The target was an SH2 domain of human phospholipase C gamma-2 (1-phosphatidylinositol 4,5-bisphosphate phosphodiesterase gamma-2). The site ran across its arginine-rich strands and into the flanking loops, and the binder was an antibody Fv. All structures and binding effects described here were predicted by computer, not measured at the bench.

Target sequence: WFHKKVEKRTSAEKLLQEYCMETGGKDGTFLVRESETFPNDYTLSFWRSGRVQHCRIRSTMEGGTLKYYLTDNLTFSSIYALIQHYRETHLRCAEFELRLTDPV

Starting antibody: VH: QVQLVQSGAEVKKPGASVKVSCKGSGYTFNGRAVHWVRQAPGQRLEWIGEIESNESFKKYNQKFKGRVTLTVDISASTAYMELSSLRSEDTAVYYCARTQGFFTAKIWGQGTLVTVSS VL: DVVMTQSPLSLPVTPGEPASISCRSSQSLEDPEYGDALNWYLQKPGQSPQLLIYGADFRVSGVPDRFSGSGSGTDFTLKISRVEAEDVGVYYCMQGHGDPETFGQGTKVEIK

Co-folded model of the target and the binder:
């Protein structure tokens, strides 16, 4: 699910659209890519309600250790730990409620 | 779930002060701003100001110049708005709000009615 | 500050008919990667504002599909395809691009 070669929003959209059209389009189908806008951050691209959305995976320093988060109430020591958590537990925010389902 | 719970309704006389609290749960006070907005009866929302959780940044609507003080108690996860020299025009519902999402979407407290009457 | 201008400011509607609200920003709200930072809120009588639309045209989970957003850059529209009695209230657009984040003046939708 981590796509070093998918650097652009439009490339991520095409990949997710093609996958979801072939497989029936399960909400929470996702990939991770490097952020275009924020060089040290990542972007979570995901399928919801027939559309692709893009969320920034932010980073912060906690006690000299780099941490990653989607919501500011929970940080992770790696992108892998973050993804594993939200595959098991729903991500809840003001805009939506989502569990990560199918990696692309 | 992130929630913002505000203090109860207040009735004040002109010239008094009021301090409204906004307690957060389910989130950390780690740099996200708390915004304060009010709505007088039949009027539109009016931005009062914002304060970052570590108090490193405060910004006030100039309309309230010198009458508004915003503070945060990090250990209690509570933001405060104090409005002094109250006037009848300050009668409004006061809301706190903060970003809890990816697209600048805000969650809102339930509002605190402040009534200023002689 | 980014100035948000709504029109109309008052919108009386007949139930079952469409409604349309315009929002214009003084600066572009576009983000090439994450989309336009334009949100729509409904404040029903006696309630706090509730989010309806984010990113100009994405519907919040649980919001009925009669609500739709459109537009980009500086010009945005909220449409209600068939207004219902529960849709009464004040609608606000809000930009999240600039600092501070700012609201439009509001559009009061009411049943005539």
């Amino acid at each position: 699910w981590f796509h070093k070669k998918v650097e652009k929003r439009t490339s991520a959209e095409k990949l997710l659209q093609e996958y979801c059209m072939e497989t029936g389009g399960k909400d929470g189908t996702f990939l991770v890519r490097e952020s275009e806008t924020f060089p040290n951050d990542y972007t979570l691209s995901f399928w919801r309600s027939g559309r692709v959305q893009h969320c920034r995976i932010r980073s912060t320093m906690e006690g000299g250790t780099l941490k990653y988060y989607l919501t500011d109430n929970l940080t992770f020591s790696s992108i892998y730990a973050l993804i594993q958590h939200y595959r098991e537990t729903h991500l809840r925010c003001a805009e939506f409620e989502l569990r990560l389902t199918d990696p692309v | 779930q992130v929630q913002l719970v505000q203090s109860g309704a207040e009735v004040k006389k002109p010239g008094a002060s009021v301090k409204v609290s906004c307690k957060g749960s389910g989130y950390t006070f780690n740099g996200r701003a708390v915004h304060w907005v009010r709505q007088a009866p039949g009027q539109r929302l009016e931005w009062i100001g914002e304060i970052e959780s570590n108090e490193s940044f405060k910004k006030y609507n100039q309309k309230f110049k010198g009458r508004v003080t915003l503070t945060v108690d990090i250990s209690a996860s509570t933001a405060y708005m104090e409005l002094s020299s109250l006037r009848s025009e300050d009668t409004a519902v006061y809301y706190c709000a903060r970003t809890q999402g990816f697209f600048t979407a805000k969650i809102w407290g339930q509002g605190t009615l402040v009534t200023v009457s002689s | 500050d980014v100035v948000m201008t709504q029109s109309p400011l008052s919108l009386p509607v007949t139930p079952g008919e469409p409604a349309s609200i315009s929002c214009r920003s003084s600066q572009s709200l576009e983000d090439p990667e994450y989309g336009d930072a334009l949100n729509w809120y409904l404040q029903k009588p006696g309630q706090s504002p509730q989010l309806l639309i984010y990113g100009a045209d994405f519907r919040v989970s649980g919001v009925p599909d009669r609500f739709s957003g459109s537009g980009s850059g500086t010009d945005f529209t909220l449409k209600i395809s068939r207004v219902e009695a529960e849709d009464v209230g004040v609608y606000y657009c809000m930009q999240g691009h600039g600092d501070p984040e700012t609201f439009g003046q509001g559009t009061k939708v009411e049943i005539k």

Residues are numbered sequentially along each chain, not by an antibody convention. In the starting model, light Glu33 sat in a polar pocket formed by target Arg33, Ser35, Thr37 and Thr43, while CDR-L2 lay against target Arg48, Arg51 and Gln53. CDR-H3 covered target Cys55 and the loop around Glu95, and CDR-H1 reached target Asp72.

## Trial 1: heavy Y27K and F103Y

Heavy Y27K and F103Y together were predicted to diminish binding sharply. Heavy Phe103, in CDR-H3, had rested against target Cys55 and Glu95, whereas heavy Tyr27 only grazed target Asp72 and Asn73. The added hydroxyl may have been hard to accommodate, but the variant could not be placed reliably, so neither change could be singled out.

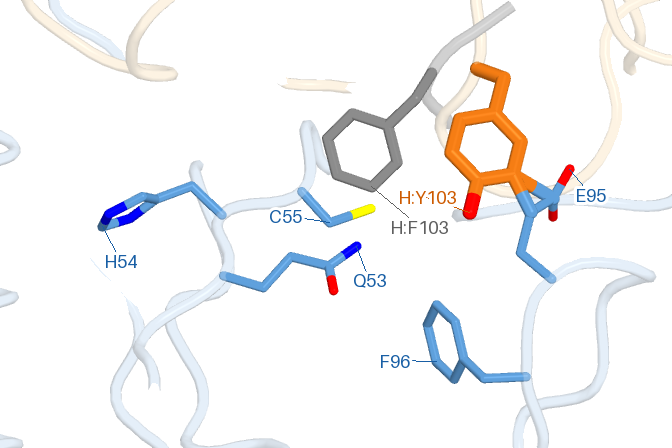
Heavy F103Y near target Cys55, Glu95 and Phe96, with the old side chain gray, the new one orange and target residues blue. Here and below, any dashes link polar atoms that lie close in one sampled model; some don't hold up in repeat predictions, and the text doesn't count them.

## Trial 2: light F58L and V60N

Light F58L with V60N, both in CDR-L2, was also predicted to diminish binding greatly. Light Phe58 had lain against target Arg51 and Gln53, and light Val60 against target Glu95. Aromatic rings pair well with arginine, so losing that face may have mattered, though there was no trustworthy pose to confirm it.

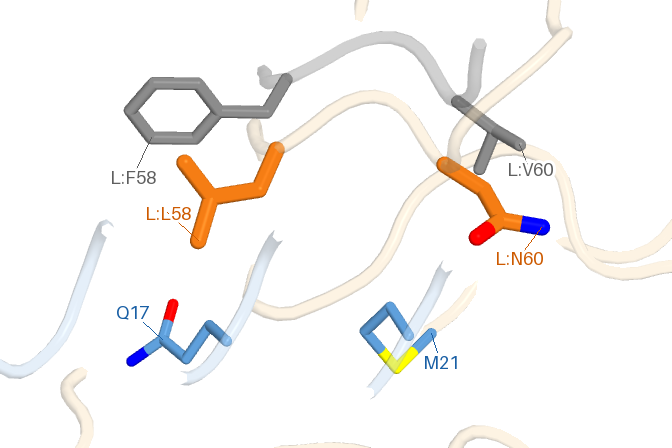
Light F58L and V60N, with the old binder laid onto the new pose and target Gln17 and Met21 drawn.

## Trial 3: heavy N30Q, light S61R

Combining heavy N30Q with light S61R was predicted to diminish binding. Heavy Asn30 had hydrogen-bonded to the backbone of target Asp72, and light Ser61 to target Arg48 and, backbone to backbone, Glu95. The longer replacements merely brushed the surface, suggesting that extra reach spoiled the close polar fit.

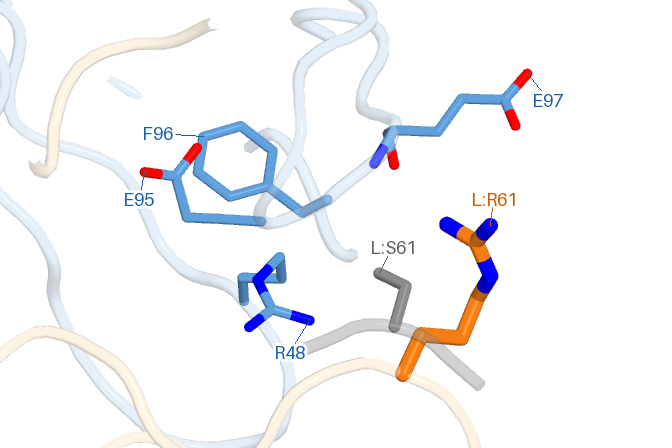
Light S61R beside target Arg48, Glu95, Phe96 and Glu97.

## Trial 4: heavy R32Y, light E33D and F58Y

Heavy R32Y plus light E33D and F58Y was predicted to diminish binding severely. The changes touched separate anchors: heavy Arg32's salt bridge to target Asp72, light Glu33 in the polar pocket, and light Phe58 against target Arg51. No dependable pose emerged to show which had given way.

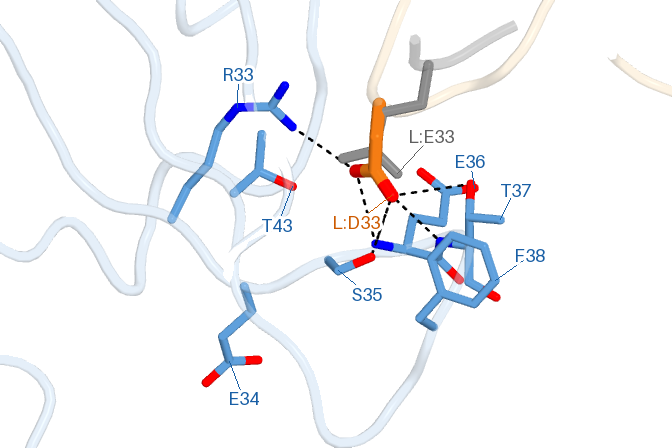
Light E33D among target Arg33, Ser35, Thr37 and Thr43.

## Trial 5: light E33D, Y34L and H97Y

Predicted binding was essentially unchanged by light E33D, Y34L and H97Y. Light Asp33 kept hydrogen bonds to target Ser35 and Thr37, but formed its salt bridge with target Arg56 instead of Arg33. Light Leu34 lost the tyrosine's hydrogen bonds yet still covered target His54, Cys55 and Arg56. Light position 97 made no lasting contact before or after. The starting design remained the running best.

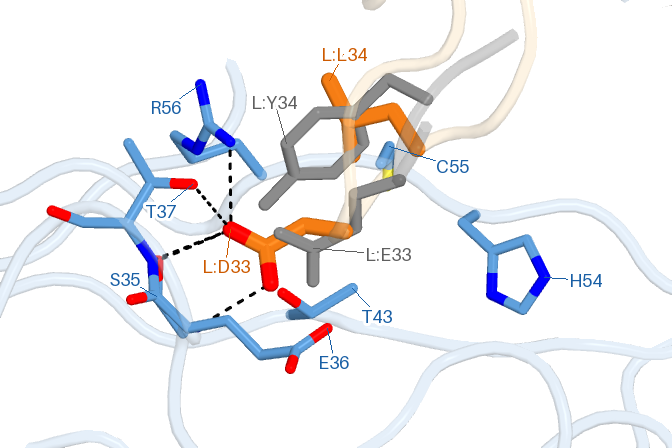
Light E33D and Y34L with target Ser35, Thr37, His54, Cys55 and Arg56.

## Trial 6: heavy R32Y and G101Q, light E33D

Together, heavy R32Y, heavy G101Q and light E33D were predicted to boost binding, and all three entered the running best. Where heavy Gly101 had hardly reached the target, glutamine lay against target Cys55 and Arg56 and hydrogen-bonded to the latter's backbone. Heavy Tyr32 gave up the salt bridge to target Asp72 for packing and hydrogen bonding with target Arg92, also removing a positive charge near target Arg58. Light Asp33 held the pocket, including the salt bridge to target Arg33.

The pose shifted too, bringing heavy Glu52 to target Arg58 and Tyr69. Since trial 4 shared heavy R32Y and light E33D, the difference presumably came from adding heavy Gln101, retaining light Phe58, or both.

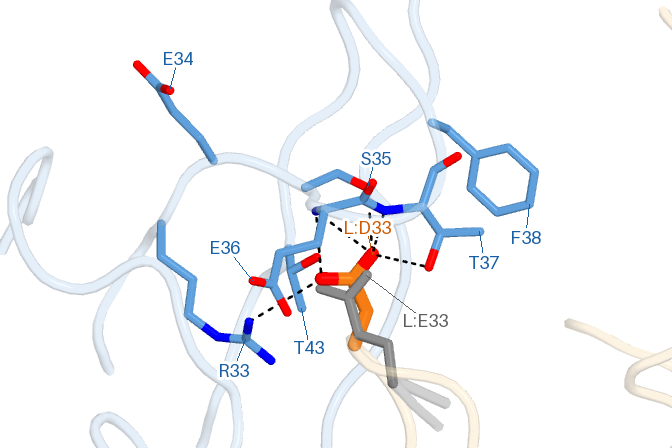
Light E33D beside target Arg33, Ser35, Glu36, Thr37 and Thr43.

## Trial 7: heavy N54Y and Q100W, light F58S

Heavy N54Y and Q100W with light F58S left predicted binding about level, and were not kept. Heavy Trp100 settled against target Cys55, Leu70, Leu91 and Cys93, giving up glutamine's hydrogen bonds to the target backbone at Ala94 and Phe96. Heavy Tyr54 lost some hydrogen bonding to target Asp72, and light Ser58 replaced ring packing with a hydrogen bond to target Arg51. The hydrophobic gain may simply have balanced the losses.

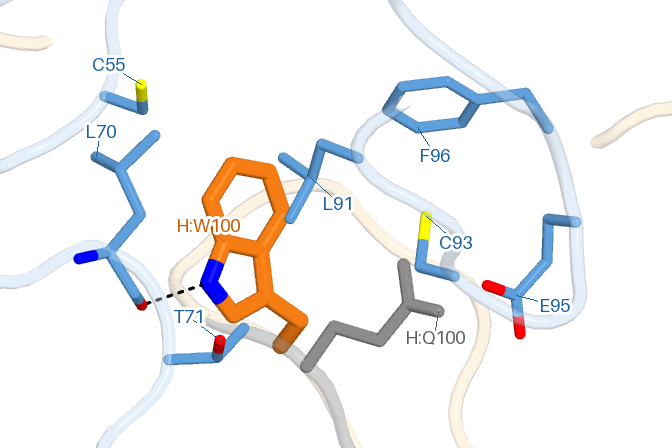
Heavy Q100W among target Cys55, Leu70, Leu91 and Cys93.

## Trial 8: heavy T28D and Q100T

A slight boost in binding was predicted for heavy T28D with Q100T, and both were carried forward. Heavy Thr100 preserved the contact with target Arg92 and the hydrogen bond to the Ala94 backbone, though not that to Phe96. Heavy Asp28 just reached target Arg92, where threonine had made no stable contact. Charge attraction may have helped, but neither change was tested alone.

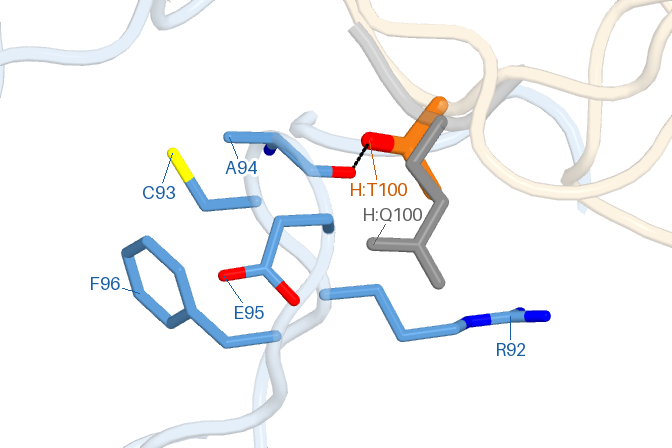
Heavy Q100T beside target Arg92, Ala94 and Phe96.

## Trial 9: heavy G31A and E52R, light Y34L

With heavy G31A, heavy E52R and light Y34L, predicted binding hardly moved, and the running best stood. Heavy Ala31 traded a backbone hydrogen bond to target Asp72 for contact with target Thr71. Reversing the charge at heavy position 52 switched its salt bridge from target Arg58 to Asp72, and its like-charge neighbour from Asp72 to Arg58. Light Leu34 again covered target His54 through Arg56, suggesting that the tyrosine hydroxyl was dispensable.

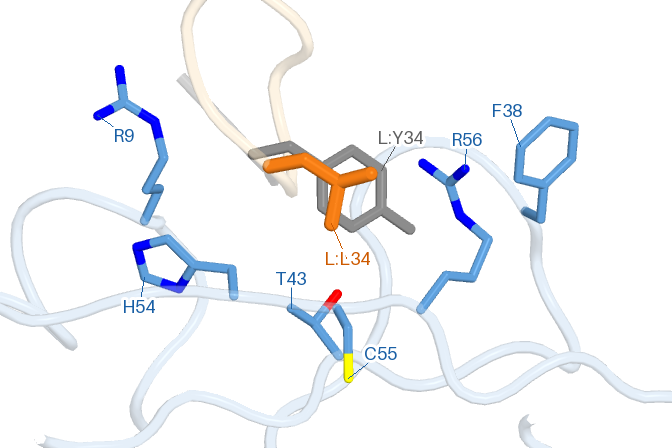
Light Y34L near target Thr43, His54, Cys55 and Arg56.

## Trial 10: heavy T104Y, light P32Q and Y54M

Heavy T104Y, light P32Q and light Y54M were predicted to diminish binding. Heavy Tyr104 still met target Ala94, and light Gln32 added backbone hydrogen bonds to target Arg9 and Arg33. In the framework, light Met54 stayed against target Ala94 and Glu95 but lost tyrosine's hydrogen bond to target Gln53. That loss, or a looser CDR-L1 without proline, could have been responsible; the contacts did not settle it.

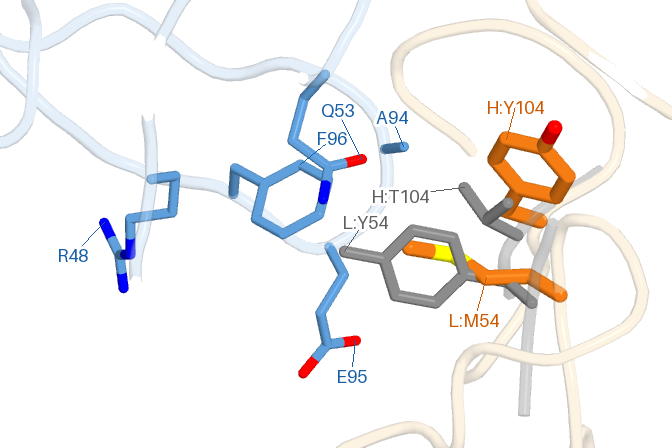
Light Y54M and heavy T104Y with target Gln53, Ala94, Glu95 and Phe96.

## Trial 11: heavy E52R

On its own, heavy E52R was predicted to diminish binding. As in trial 9, this CDR-H2 arginine paired with target Asp72 but sat near target Arg58, glutamate's former partner. Heavy Asn30 and Tyr32 also lost contacts with target Arg92. Pairing with target Arg58 seemed the more useful arrangement, and the accompanying changes in trial 9 may have offset its loss.

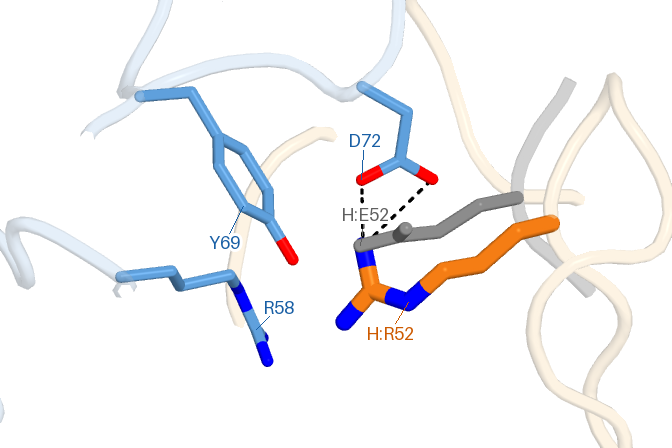
Heavy E52R among target Arg58, Tyr69 and Asp72.

## Trial 12: heavy G31W

Heavy G31W made no appreciable difference to predicted binding and was not retained. In place of glycine's backbone hydrogen bond to target Asp72, the CDR-H1 tryptophan spread over target Asn73, Leu74, Tyr86 and Arg92. Losses elsewhere, including heavy Lys106's salt bridge to target Glu95, may have cancelled the added packing.

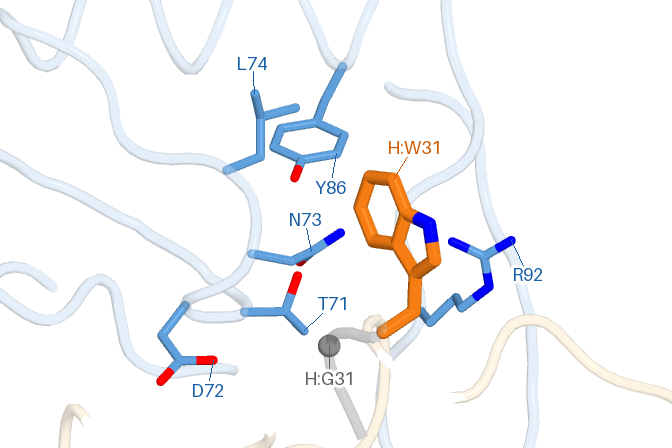
Heavy G31W beside target Asn73, Leu74, Tyr86 and Arg92.

## Trial 13: light D33Y

The single change light D33Y was predicted to diminish binding drastically. The aspartate had paired with target Arg33 and hydrogen-bonded to target Ser35, Thr37, Thr43 and the loop backbone. With tyrosine, no credible binding mode was found. A bulky, neutral ring probably could neither fit this pocket nor satisfy its donors as aspartate and glutamate had.

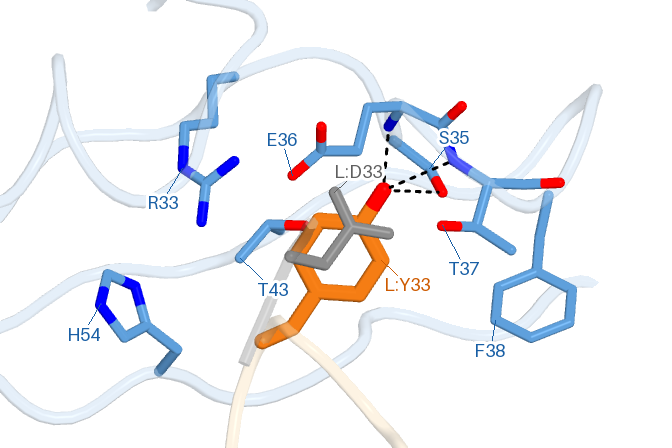
Light D33Y with target Arg33, Ser35, Thr37 and Thr43.

## Trial 14: light V60A

Light V60A was predicted to boost binding slightly and joined the running best. Valine had pressed against target Glu95, whereas alanine only skimmed it, so the local contacts did not explain the gain. Across the interface, heavy Glu52 gained packing with target Tyr69 and heavy Ser56 regained hydrogen bonds to target Asp72, perhaps reflecting a small resettling of the antibody.

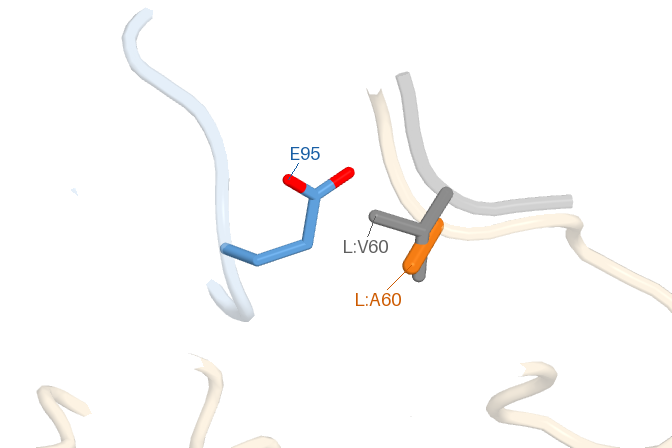
Light V60A next to target Glu95.

## Trial 15: light D33V and D57Y

Light D33V with D57Y was predicted to diminish binding steeply. These changes removed the acids that had paired with target Arg33 and Arg51, respectively, and the complex could no longer be modelled with confidence. Given trial 13, losing light Asp33 may have been enough, leaving the importance of light Asp57 unresolved.

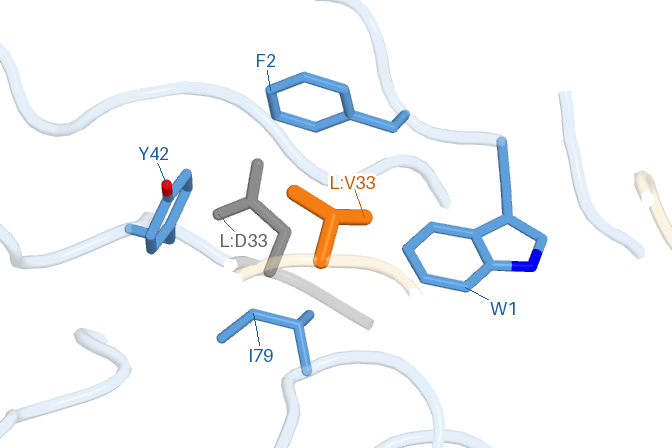
Light D33V, with the old binder laid onto the new pose and target Trp1, Phe2, Tyr42 and Ile79 drawn.

## The final design

The best design came from trial 14 and carried heavy T28D, R32Y, Q100T and G101Q with light E33D and V60A. Together these were predicted to boost binding greatly over the start, although confidence in the modelled interface was only moderate.

Final antibody: VH: QVQLVQSGAEVKKPGASVKVSCKGSGYDFNGYAVHWVRQAPGQRLEWIGEIESNESFKKYNQKFKGRVTLTVDISASTAYMELSSLRSEDTAVYYCARTTQFFTAKIWGQGTLVTVSS VL: DVVMTQSPLSLPVTPGEPASISCRSSQSLEDPDYGDALNWYLQKPGQSPQLLIYGADFRASGVPDRFSGSGSGTDFTLKISRVEAEDVGVYYCMQGHGDPETFGQGTKVEIK

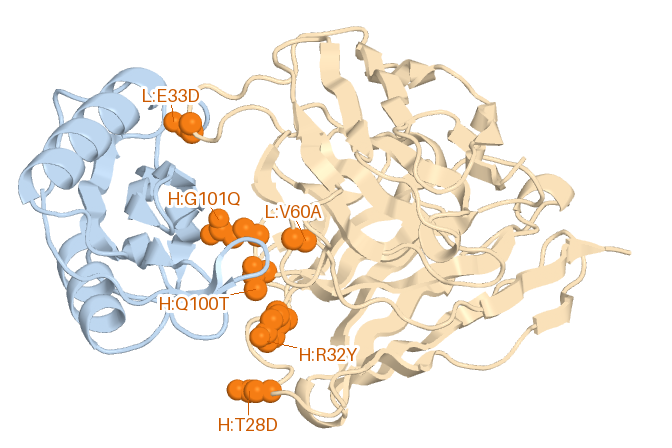
The final complex, with the target pale blue, the binder pale orange and side chains that differ from the start as orange spheres.

## What the target wants

The predictions most clearly favored an acid at light position 33, in the pocket of target Arg33, Ser35, Thr37 and Thr43. Beside it, either tyrosine or leucine at light position 34 covered the target strand from His54 to Arg56. The best model also kept light Tyr54, Asp57 and Phe58 around target Arg51 and Gln53, with a slight preference for a small alanine at light position 60.

On the heavy chain, the predictions favored glutamate over arginine at position 52, facing target Arg58. They also favored, though only as parts of combinations, heavy Gln101 hydrogen-bonding to the target backbone and heavy Asp28, Tyr32 and Thr100 near target Arg92. Short polar residues, heavy Ser53, Asn54 and Ser56, surrounded target Asp72.

Above all, the predictions argued against a neutral aromatic or hydrophobic residue at light position 33. Less certainly, they discouraged lengthening heavy Asn30 and light Ser61 together. Designs that added tryptophan at heavy position 31 or 100 found new packing without any predicted gain in binding.